# Side-chain replacements in an antibody against a cupin barrel

The surface covered by this antibody Fv was mostly β-sheet: a pair of strands joined by a short turn, with a largely hydrophobic patch extending onto the neighboring strands. It belonged to the target, a Cupin 2 conserved barrel domain-containing protein. Every structure and binding effect described here was computed, not measured.

Target sequence: MAADAVQVAPDAYKVLFENDRVRLLEARLQPGATTAMHHHHDNLVYNLADGQAAFTDESGATVEVSLVAGSTMWSPAVDHSTHNTGSTEVRSLIFELKRPASN

Starting Fv: VH: EVQLVQSGAEVKKPGESLKISCKGSGYTFTKYYIGWVRQMPGKGLEWMGIIKPSDSKTRYSPSFQGQVTISADKSITTAYLQWSSLKASDTAMYYCARLNSKLSQAMDHWGQGTLVTVSS VL: DIVMTQTPLSSPVTLGQPASISCRSSQSLEYIYGILTLYWLQQRPGQPPRLLIYEASKRDSGVPDRFSGSGAGTDFTLKISRVEAEDVGVYYCMQSRKLPLTFGGGTKVEIK

Backbone model:
């Protein structure tokens, strides 16, 4: 399991709220920017802007996702790096649930 | 338009070296991973490994780690699969394929295959 | 490794009738954001594999709409609504959720 997202990529992830059950992050990633490999708990994402991002796991497998302002997306716990492949800032809220990662 | 053209069939003896090629055209070569897949006669498909041509980083299937070398020369848009010492059990068809991140890394284009026959 | 199990092994089908191929994975193929890392390939006799379906249900460009994919989690299906002579070949499922990338054992579709 990779290191925590806020520790690895403090320029990309800002903690807006945290207690013993949940953590809310604001994610901001400028066009062309890449984070190092980091870990998120199970999470629900709310996208604040349209964007395009590529997500690469520790195996090197990469998927590209279109982000739509106002849309929501679910992710199980994950280790990945993030690359903004679009021309605008990626901006999202990430609501993390503090639970063990699944396989 | 997009093409992966592989080098021709090879007939070799055990212990010989071999390097087969996969030349990509019709697209930006360095934007896509290249994977290698083995198909033994009458058998299914086996993933051997992938390479990112822009920086030559590779990942191998555990079954092939140390058995083959995957490489690329981006200046001539070509990926390679190489053995230092062939075995009879290496007799198979070998395919290269392009992985496309916009299709969730689907293998969206395949080479025509290179038949490698290793016999005494 | 994620084990991919295909059934049936062989599917003889009358021309113009449907065919259905099952693929089951030993682990969930759900990646982030609802992306299903499951693919279907077609290998016609004497030819290289060809991509048919990615993300479990999305047809690649140029693939006829008689091919459809469905499923989620660990259970996936490829359907051919009306089998044509050109559909003869071996069909493979493949996963990319985890390395090593793994394939199902294949399903041979043939005209009876």

Antibody residues are marked HC (heavy chain) or LC (light chain), and unmarked residues belong to the target. Numbering is sequential along each chain.

At the start, CDR-H3 lay along Thr62 and Glu64, while CDR-L1 covered Val45, Phe55, Val63 and their neighbors. HC Tyr33, HC Arg59 and LC Leu99 met the turn around Ser59. A script chose the replacements, making each variant from the running best.

## Variant 1: LC Y31F and LC I35Y

LC Tyr31 and LC Ile35, which had each touched only Val63, became phenylalanine and tyrosine. Predicted affinity increased greatly, and this became the running best.

LC Phe31 lay against Phe55, Thr56, Asp57, Ala61, Thr62 and Val63, and LC Tyr35 reached both Val63 and Val65. Nearby, LC Arg97 gained a salt bridge to Asp57 and a hydrogen bond to Ser59. Losing the hydroxyl may have let the ring at LC 31 settle between the strands, although neither replacement was tested alone.

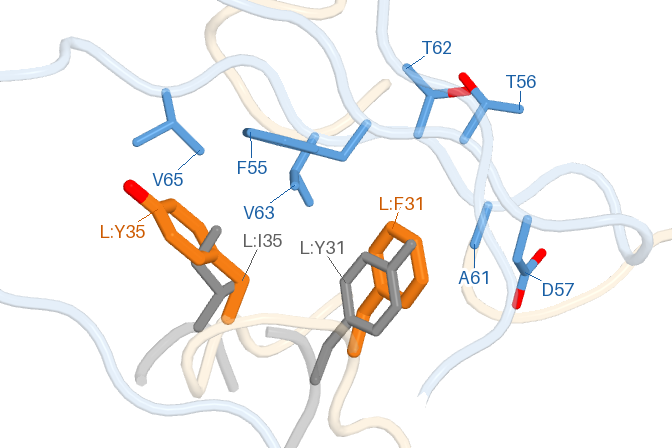
LC Y31F and LC I35Y, with old side chains in gray, new ones in orange, and target residues including Phe55, Asp57, Val63 and Val65 in blue. These views use one predicted model apiece and draw its polar contacts as dashes; the description keeps to bonds found in a majority of the models.

## Variant 2: HC S101F and LC I32E

Phenylalanine replaced HC Ser101, which had hydrogen-bonded to Glu64, and glutamate replaced LC Ile32, which had rested on Phe55, Val78 and His80. The pair was predicted to boost binding and was carried forward.

HC Phe101 kept the main-chain bond to Glu64 and leaned on Thr62, while HC Gln105 gained a hydrogen bond to the Thr62 backbone. LC Glu32 retained the isoleucine's neighbors and added a hydrogen bond to His80. Either better cover of the strand or a polar partner for the histidine could have helped.

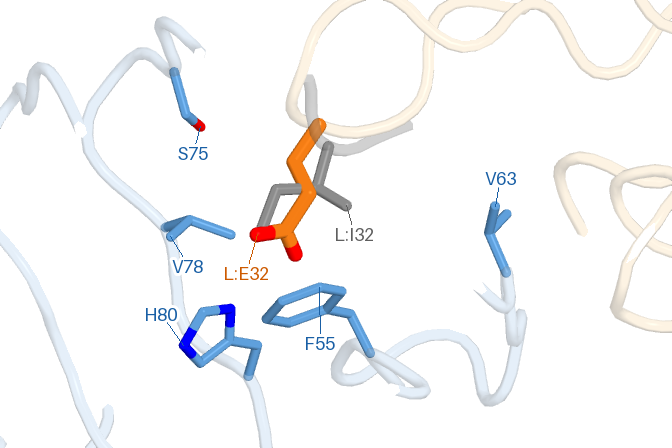
LC I32E beside Phe55, Val78 and His80.

## Variant 3: HC F101N

HC Phe101, lying over Thr62 and paired with the Glu64 backbone, became asparagine. This variant was predicted to bind much more weakly and was dropped.

The antibody shifted, and the main chain of HC Asn101 paired with Thr62 instead. Contacts formed at the turn, but HC Lys102 left Glu64 and HC Gln105 left Thr62. The ring had probably helped hold CDR-H3 in register in this design.

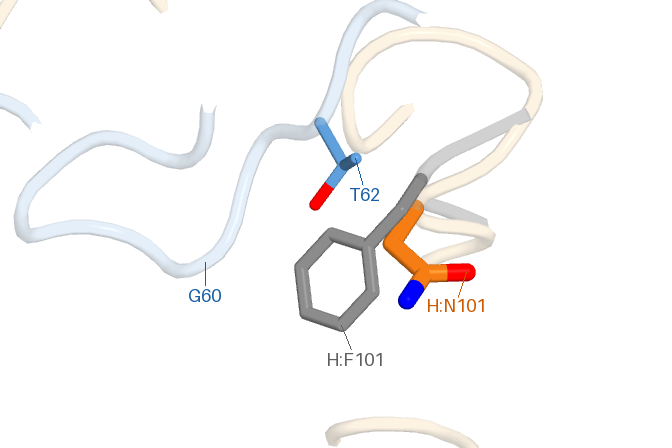
HC F101N near Gly60 and Thr62, with the earlier binder superposed on the new pose.

## Variant 4: LC L99T

Threonine replaced LC Leu99, which by then had no persistent contact with the target. The variant was predicted to bind more tightly and became the running best.

LC Thr99 made no lasting contact either, but HC Arg59 regained a hydrogen bond to the Ser59 backbone. Any benefit was presumably indirect, perhaps from a smaller side chain letting the adjacent loops adjust.

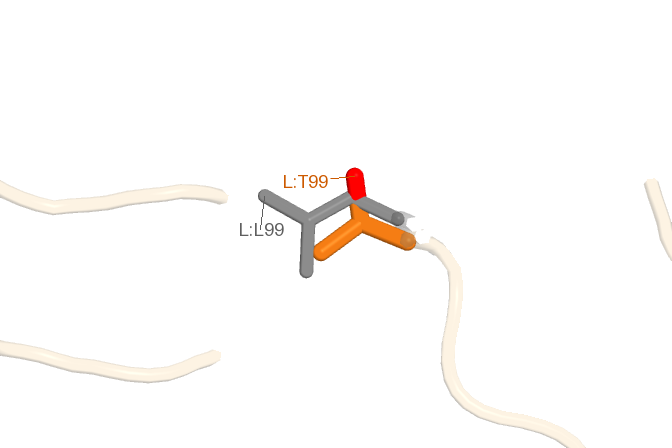
LC L99T, with no target residue near enough to be shown.

## Variant 5: HC F101Y and LC Y33N

HC Phe101, on Thr62 and Glu64, became tyrosine. LC Tyr33, spread across Val45, Phe55, Met73, Trp74 and Ser75, became asparagine. Predicted affinity decreased sharply, and neither replacement was kept.

The complex could not be modelled reliably. Taking a large ring off the hydrophobic patch was a plausible cause, though the added hydroxyl at HC 101 may have contributed.

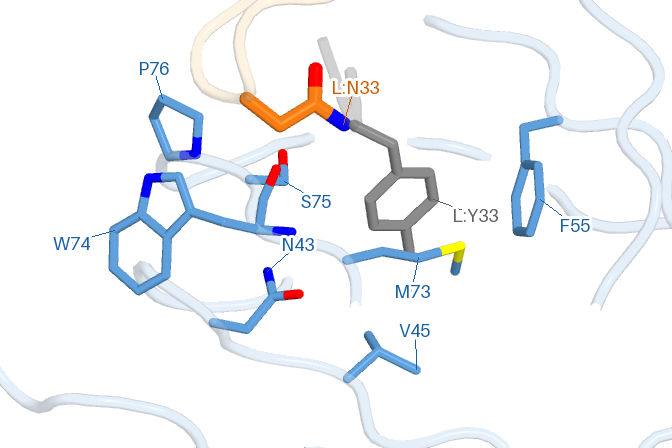
LC Y33N superposed on the earlier pose, near Val45, Phe55, Met73 and Trp74.

## Variant 6: HC Q105E and LC Y35I

Glutamate replaced HC Gln105, which had touched Ala61 and Thr62 and bonded to the latter's backbone. LC Tyr35, on Val63 and Val65, reverted to isoleucine. The combination was predicted to bind worse, so the running best stood.

HC Glu105 preserved the glutamine's contacts, whereas LC Ile35 fell short of Val65. The effects of the new charge and the shorter reach could not be separated here.

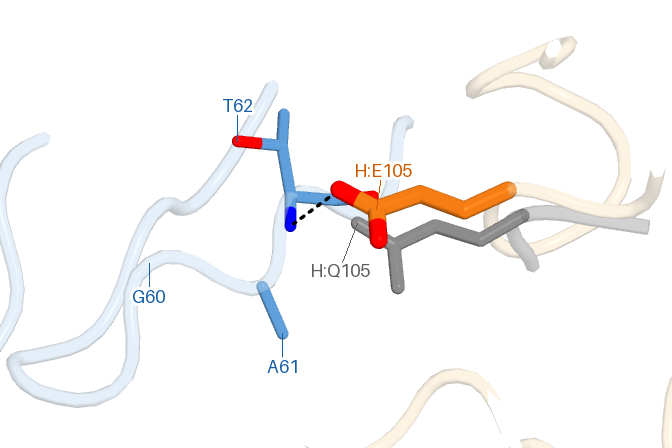
HC Q105E alongside Gly60, Ala61 and Thr62.

## Variant 7: LC Y35F

LC Tyr35, against Val63 and Val65, lost its hydroxyl to become phenylalanine. Predicted affinity was essentially unchanged, and the tyrosine stayed.

LC Phe35 covered the same valines, suggesting that the ring made the contact and the hydroxyl mattered little.

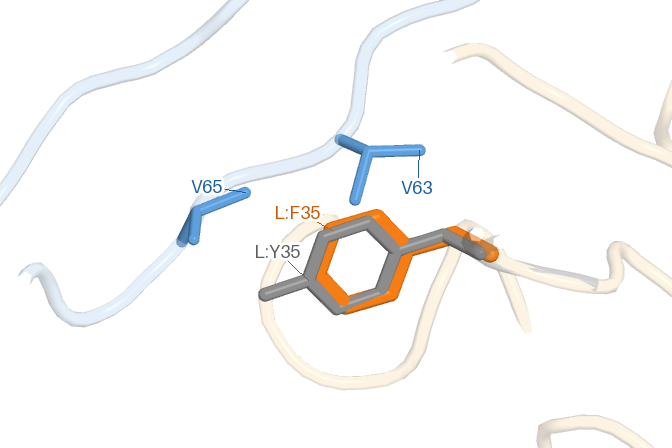
LC Y35F with Val63 and Val65.

## Variant 8: LC F31Y and LC Y35I

LC Phe31, among Phe55, Asp57, Ala61 and Val63, returned to tyrosine, and LC Tyr35, on Val63 and Val65, returned to isoleucine. The reversal was predicted to diminish binding greatly and was discarded.

LC Tyr31 hydrogen-bonded to the Asp57 backbone but gave up Phe55 and Ala61, and LC Ile35 lost Val65. Hydrogen bonds from CDR-H3 to the strand and from LC Arg97 to Ser59 also disappeared. Satisfying the hydroxyl may have drawn the ring out of its nonpolar seat, though the replacements were again coupled.

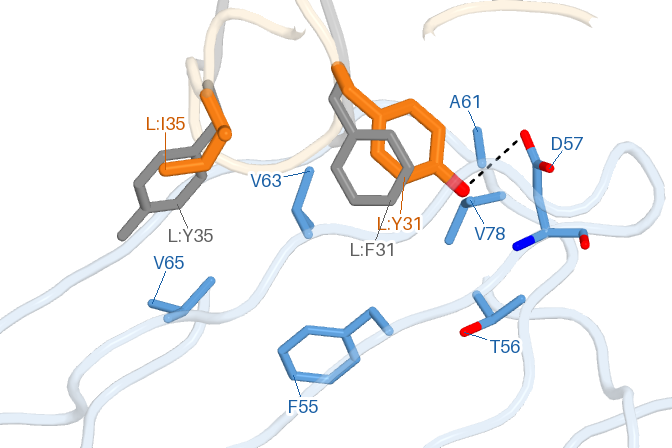
LC F31Y and LC Y35I with Phe55, Asp57, Ala61, Val63 and Val65.

## Variant 9: LC F31L and LC Y33A

Leucine replaced LC Phe31 beside Phe55 and Val63, and alanine replaced LC Tyr33 on the patch around Val45 and Met73. The result was predicted to bind far worse and was set aside.

No dependable structure emerged. Removing both rings probably left too little nonpolar surface to seat CDR-L1.

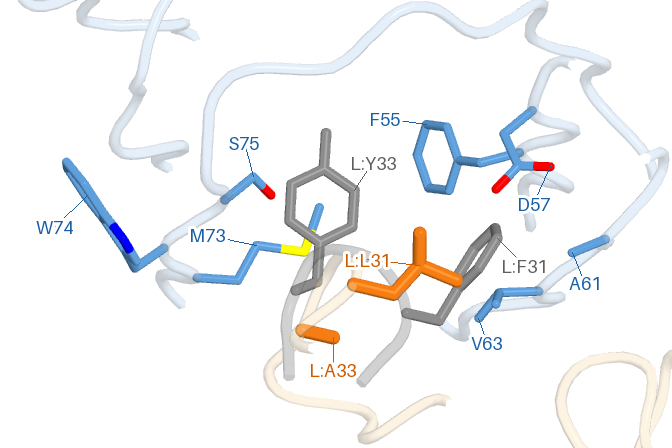
LC F31L and LC Y33A near Phe55, Val63, Met73 and Trp74.

## Variant 10: LC Y33T

LC Tyr33, which had spanned Val45, Phe55 and Met73 through Ser75, was changed on its own to threonine. Predicted affinity decreased steeply, leaving the running best in place.

The antibody's placement became uncertain, so a replacement at this position alone was enough to unsettle the model. A short, branched side chain presumably could not cover the patch as the ring had.

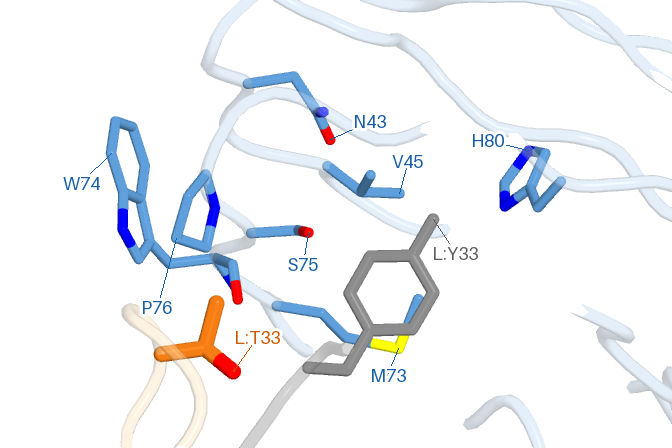
LC Y33T overlaid on the earlier pose, beside Val45, Met73, Trp74 and Ser75.

## Variant 11: LC F31Y and LC R97Y

Tyrosines replaced LC Phe31, seated against Phe55, Asp57, Ala61 and Val63, and LC Arg97, which had paired with Asp57 and hydrogen-bonded to Ser59. The variant was predicted to bind much more weakly and was not retained.

There was no trustworthy pose to inspect. Tyrosine could not have supplied the arginine's salt bridge, and the hydroxyl at LC 31 may have added its own penalty.

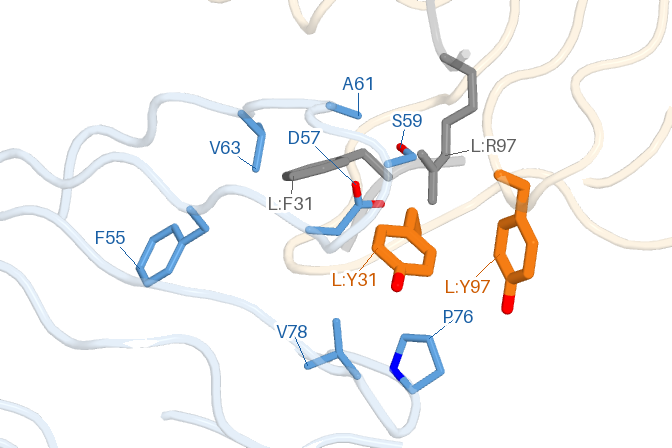
LC F31Y and LC R97Y around Phe55, Asp57 and Ser59.

## Variant 12: LC Y33S

Serine took the place of LC Tyr33 over Val45, Phe55, Met73, Trp74 and Ser75. This was predicted to diminish binding severely, and the tyrosine remained.

The model again failed to settle on a binding mode. As with threonine, a hydroxyl without the ring seemed a poor match for this greasy surface.

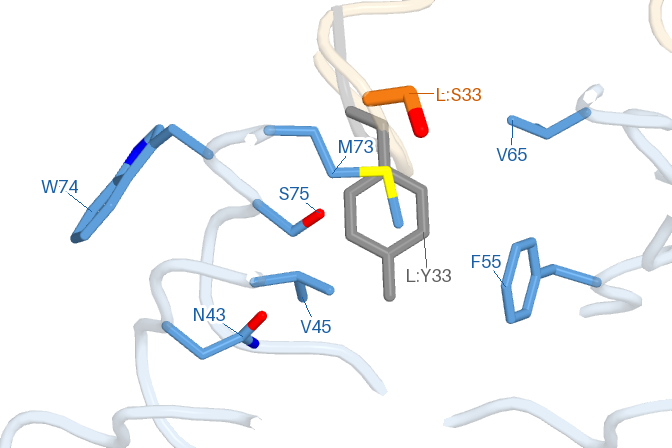
LC Y33S facing Val45, Phe55, Met73 and Trp74.

## Variant 13: HC S104Y and LC F31H

HC Ser104, touching Val63, became tyrosine, while LC Phe31, touching the same valine along with Phe55, Asp57 and Ala61, became histidine. A large decrease in predicted affinity followed, and both were dropped.

The geometry was too uncertain to assign contacts. The tyrosine may have crowded Val63, or the polar imidazole may have suited the phenylalanine's site poorly.

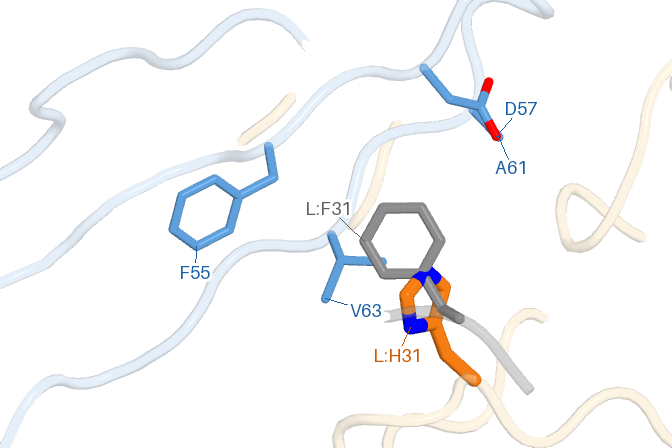
LC F31H among Phe55, Asp57, Ala61 and Val63.

## Variant 14: LC E32Y

Tyrosine replaced LC Glu32, which had lain against Phe55 and Val78 and hydrogen-bonded to His80. The variant was predicted to bind far worse, so glutamate was kept.

LC Tyr32 retained all these interactions and also reached Ser75, so the contacts did not explain the loss. The site may have preferred a slimmer side chain, or a negative charge near His80.

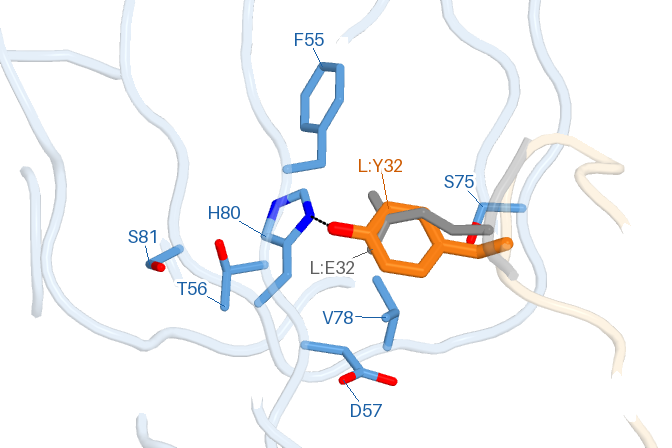
LC E32Y with Phe55, Ser75, Val78 and His80.

## Variant 15: HC Q105E

HC Gln105, on Ala61 and Thr62, became glutamate, this time alone. Predicted affinity decreased greatly, and the running best was unchanged.

HC Glu105 still bonded to the Thr62 backbone but left Ala61, and HC Arg59 lost its bond to Ser59. A carboxylate was perhaps unwelcome along a stretch bearing Asp57, Glu58 and Glu64. The loss had been milder when LC Y35I accompanied it in variant 6, which cautioned against blaming that isoleucine or treating effects as additive.

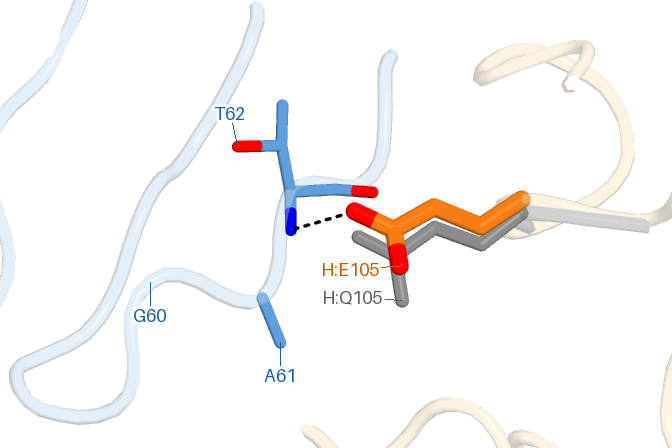
HC Q105E next to Gly60, Ala61 and Thr62.

## Variant 16: HC F101V and LC Y35L

Valine replaced HC Phe101 on Thr62 and Glu64, and leucine replaced LC Tyr35 on Val63 and Val65. Together they were predicted to diminish binding substantially, and neither was adopted.

HC Val101 kept the phenylalanine's contacts, but LC Leu35 missed Val65. HC Gln105 lost Ala61 and its bond to Thr62, and LC Arg97 lost a bond to Ser59. The smaller side chains may have braced the loops less well, though their separate shares were unclear.

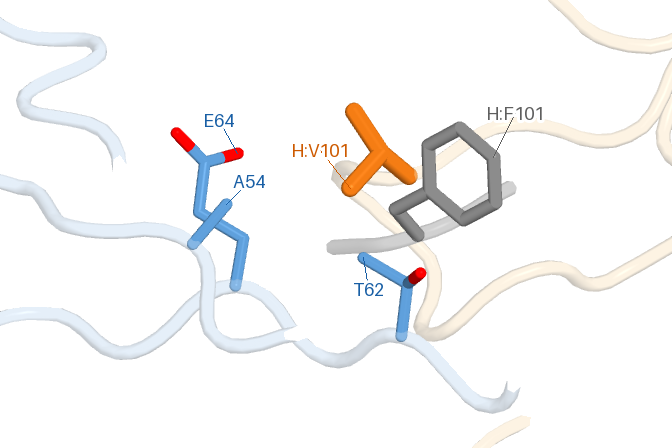
HC F101V near Ala54, Thr62 and Glu64.

## The final design

Variant 4 was the best overall, carrying HC S101F with LC Y31F, I32E, I35Y and L99T. It was predicted to bind far more tightly than the starting Fv, and its interface was modelled with confidence.

Final Fv: VH: EVQLVQSGAEVKKPGESLKISCKGSGYTFTKYYIGWVRQMPGKGLEWMGIIKPSDSKTRYSPSFQGQVTISADKSITTAYLQWSSLKASDTAMYYCARLNFKLSQAMDHWGQGTLVTVSS VL: DIVMTQTPLSSPVTLGQPASISCRSSQSLEFEYGYLTLYWLQQRPGQPPRLLIYEASKRDSGVPDRFSGSGAGTDFTLKISRVEAEDVGVYYCMQSRKTPLTFGGGTKVEIK

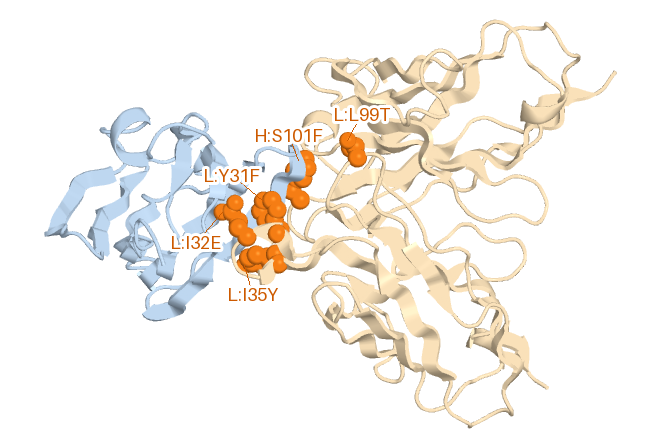
The whole final complex, with the target in pale blue, the binder in pale orange and side chains that differ from the start as orange spheres.

## What this target wanted from a binder

The predictions favored aromatic cover of the hydrophobic face around Phe55. The clearest case was LC Tyr33, where small polar side chains were very costly. Phenylalanine was preferred at LC 31, although its alternatives always came with another replacement. At LC 35, tyrosine and phenylalanine served equally and reached Val65, but their advantage over aliphatic residues was never isolated.

Along the strand from Ala61 to Glu64, the predictions favored main-chain pairing with Glu64, phenylalanine at HC 101 and neutral glutamine at HC 105. Around the rim, the best design placed LC Glu32 at His80 and LC Arg97 at Asp57 and Ser59, with threonine preferred to leucine just off the interface at LC 99.

The changes to avoid, by these predictions, were shrinking LC Tyr33 and introducing asparagine at HC 101, glutamate at HC 105 or tyrosine at LC 32, even where the modelled contacts looked largely intact.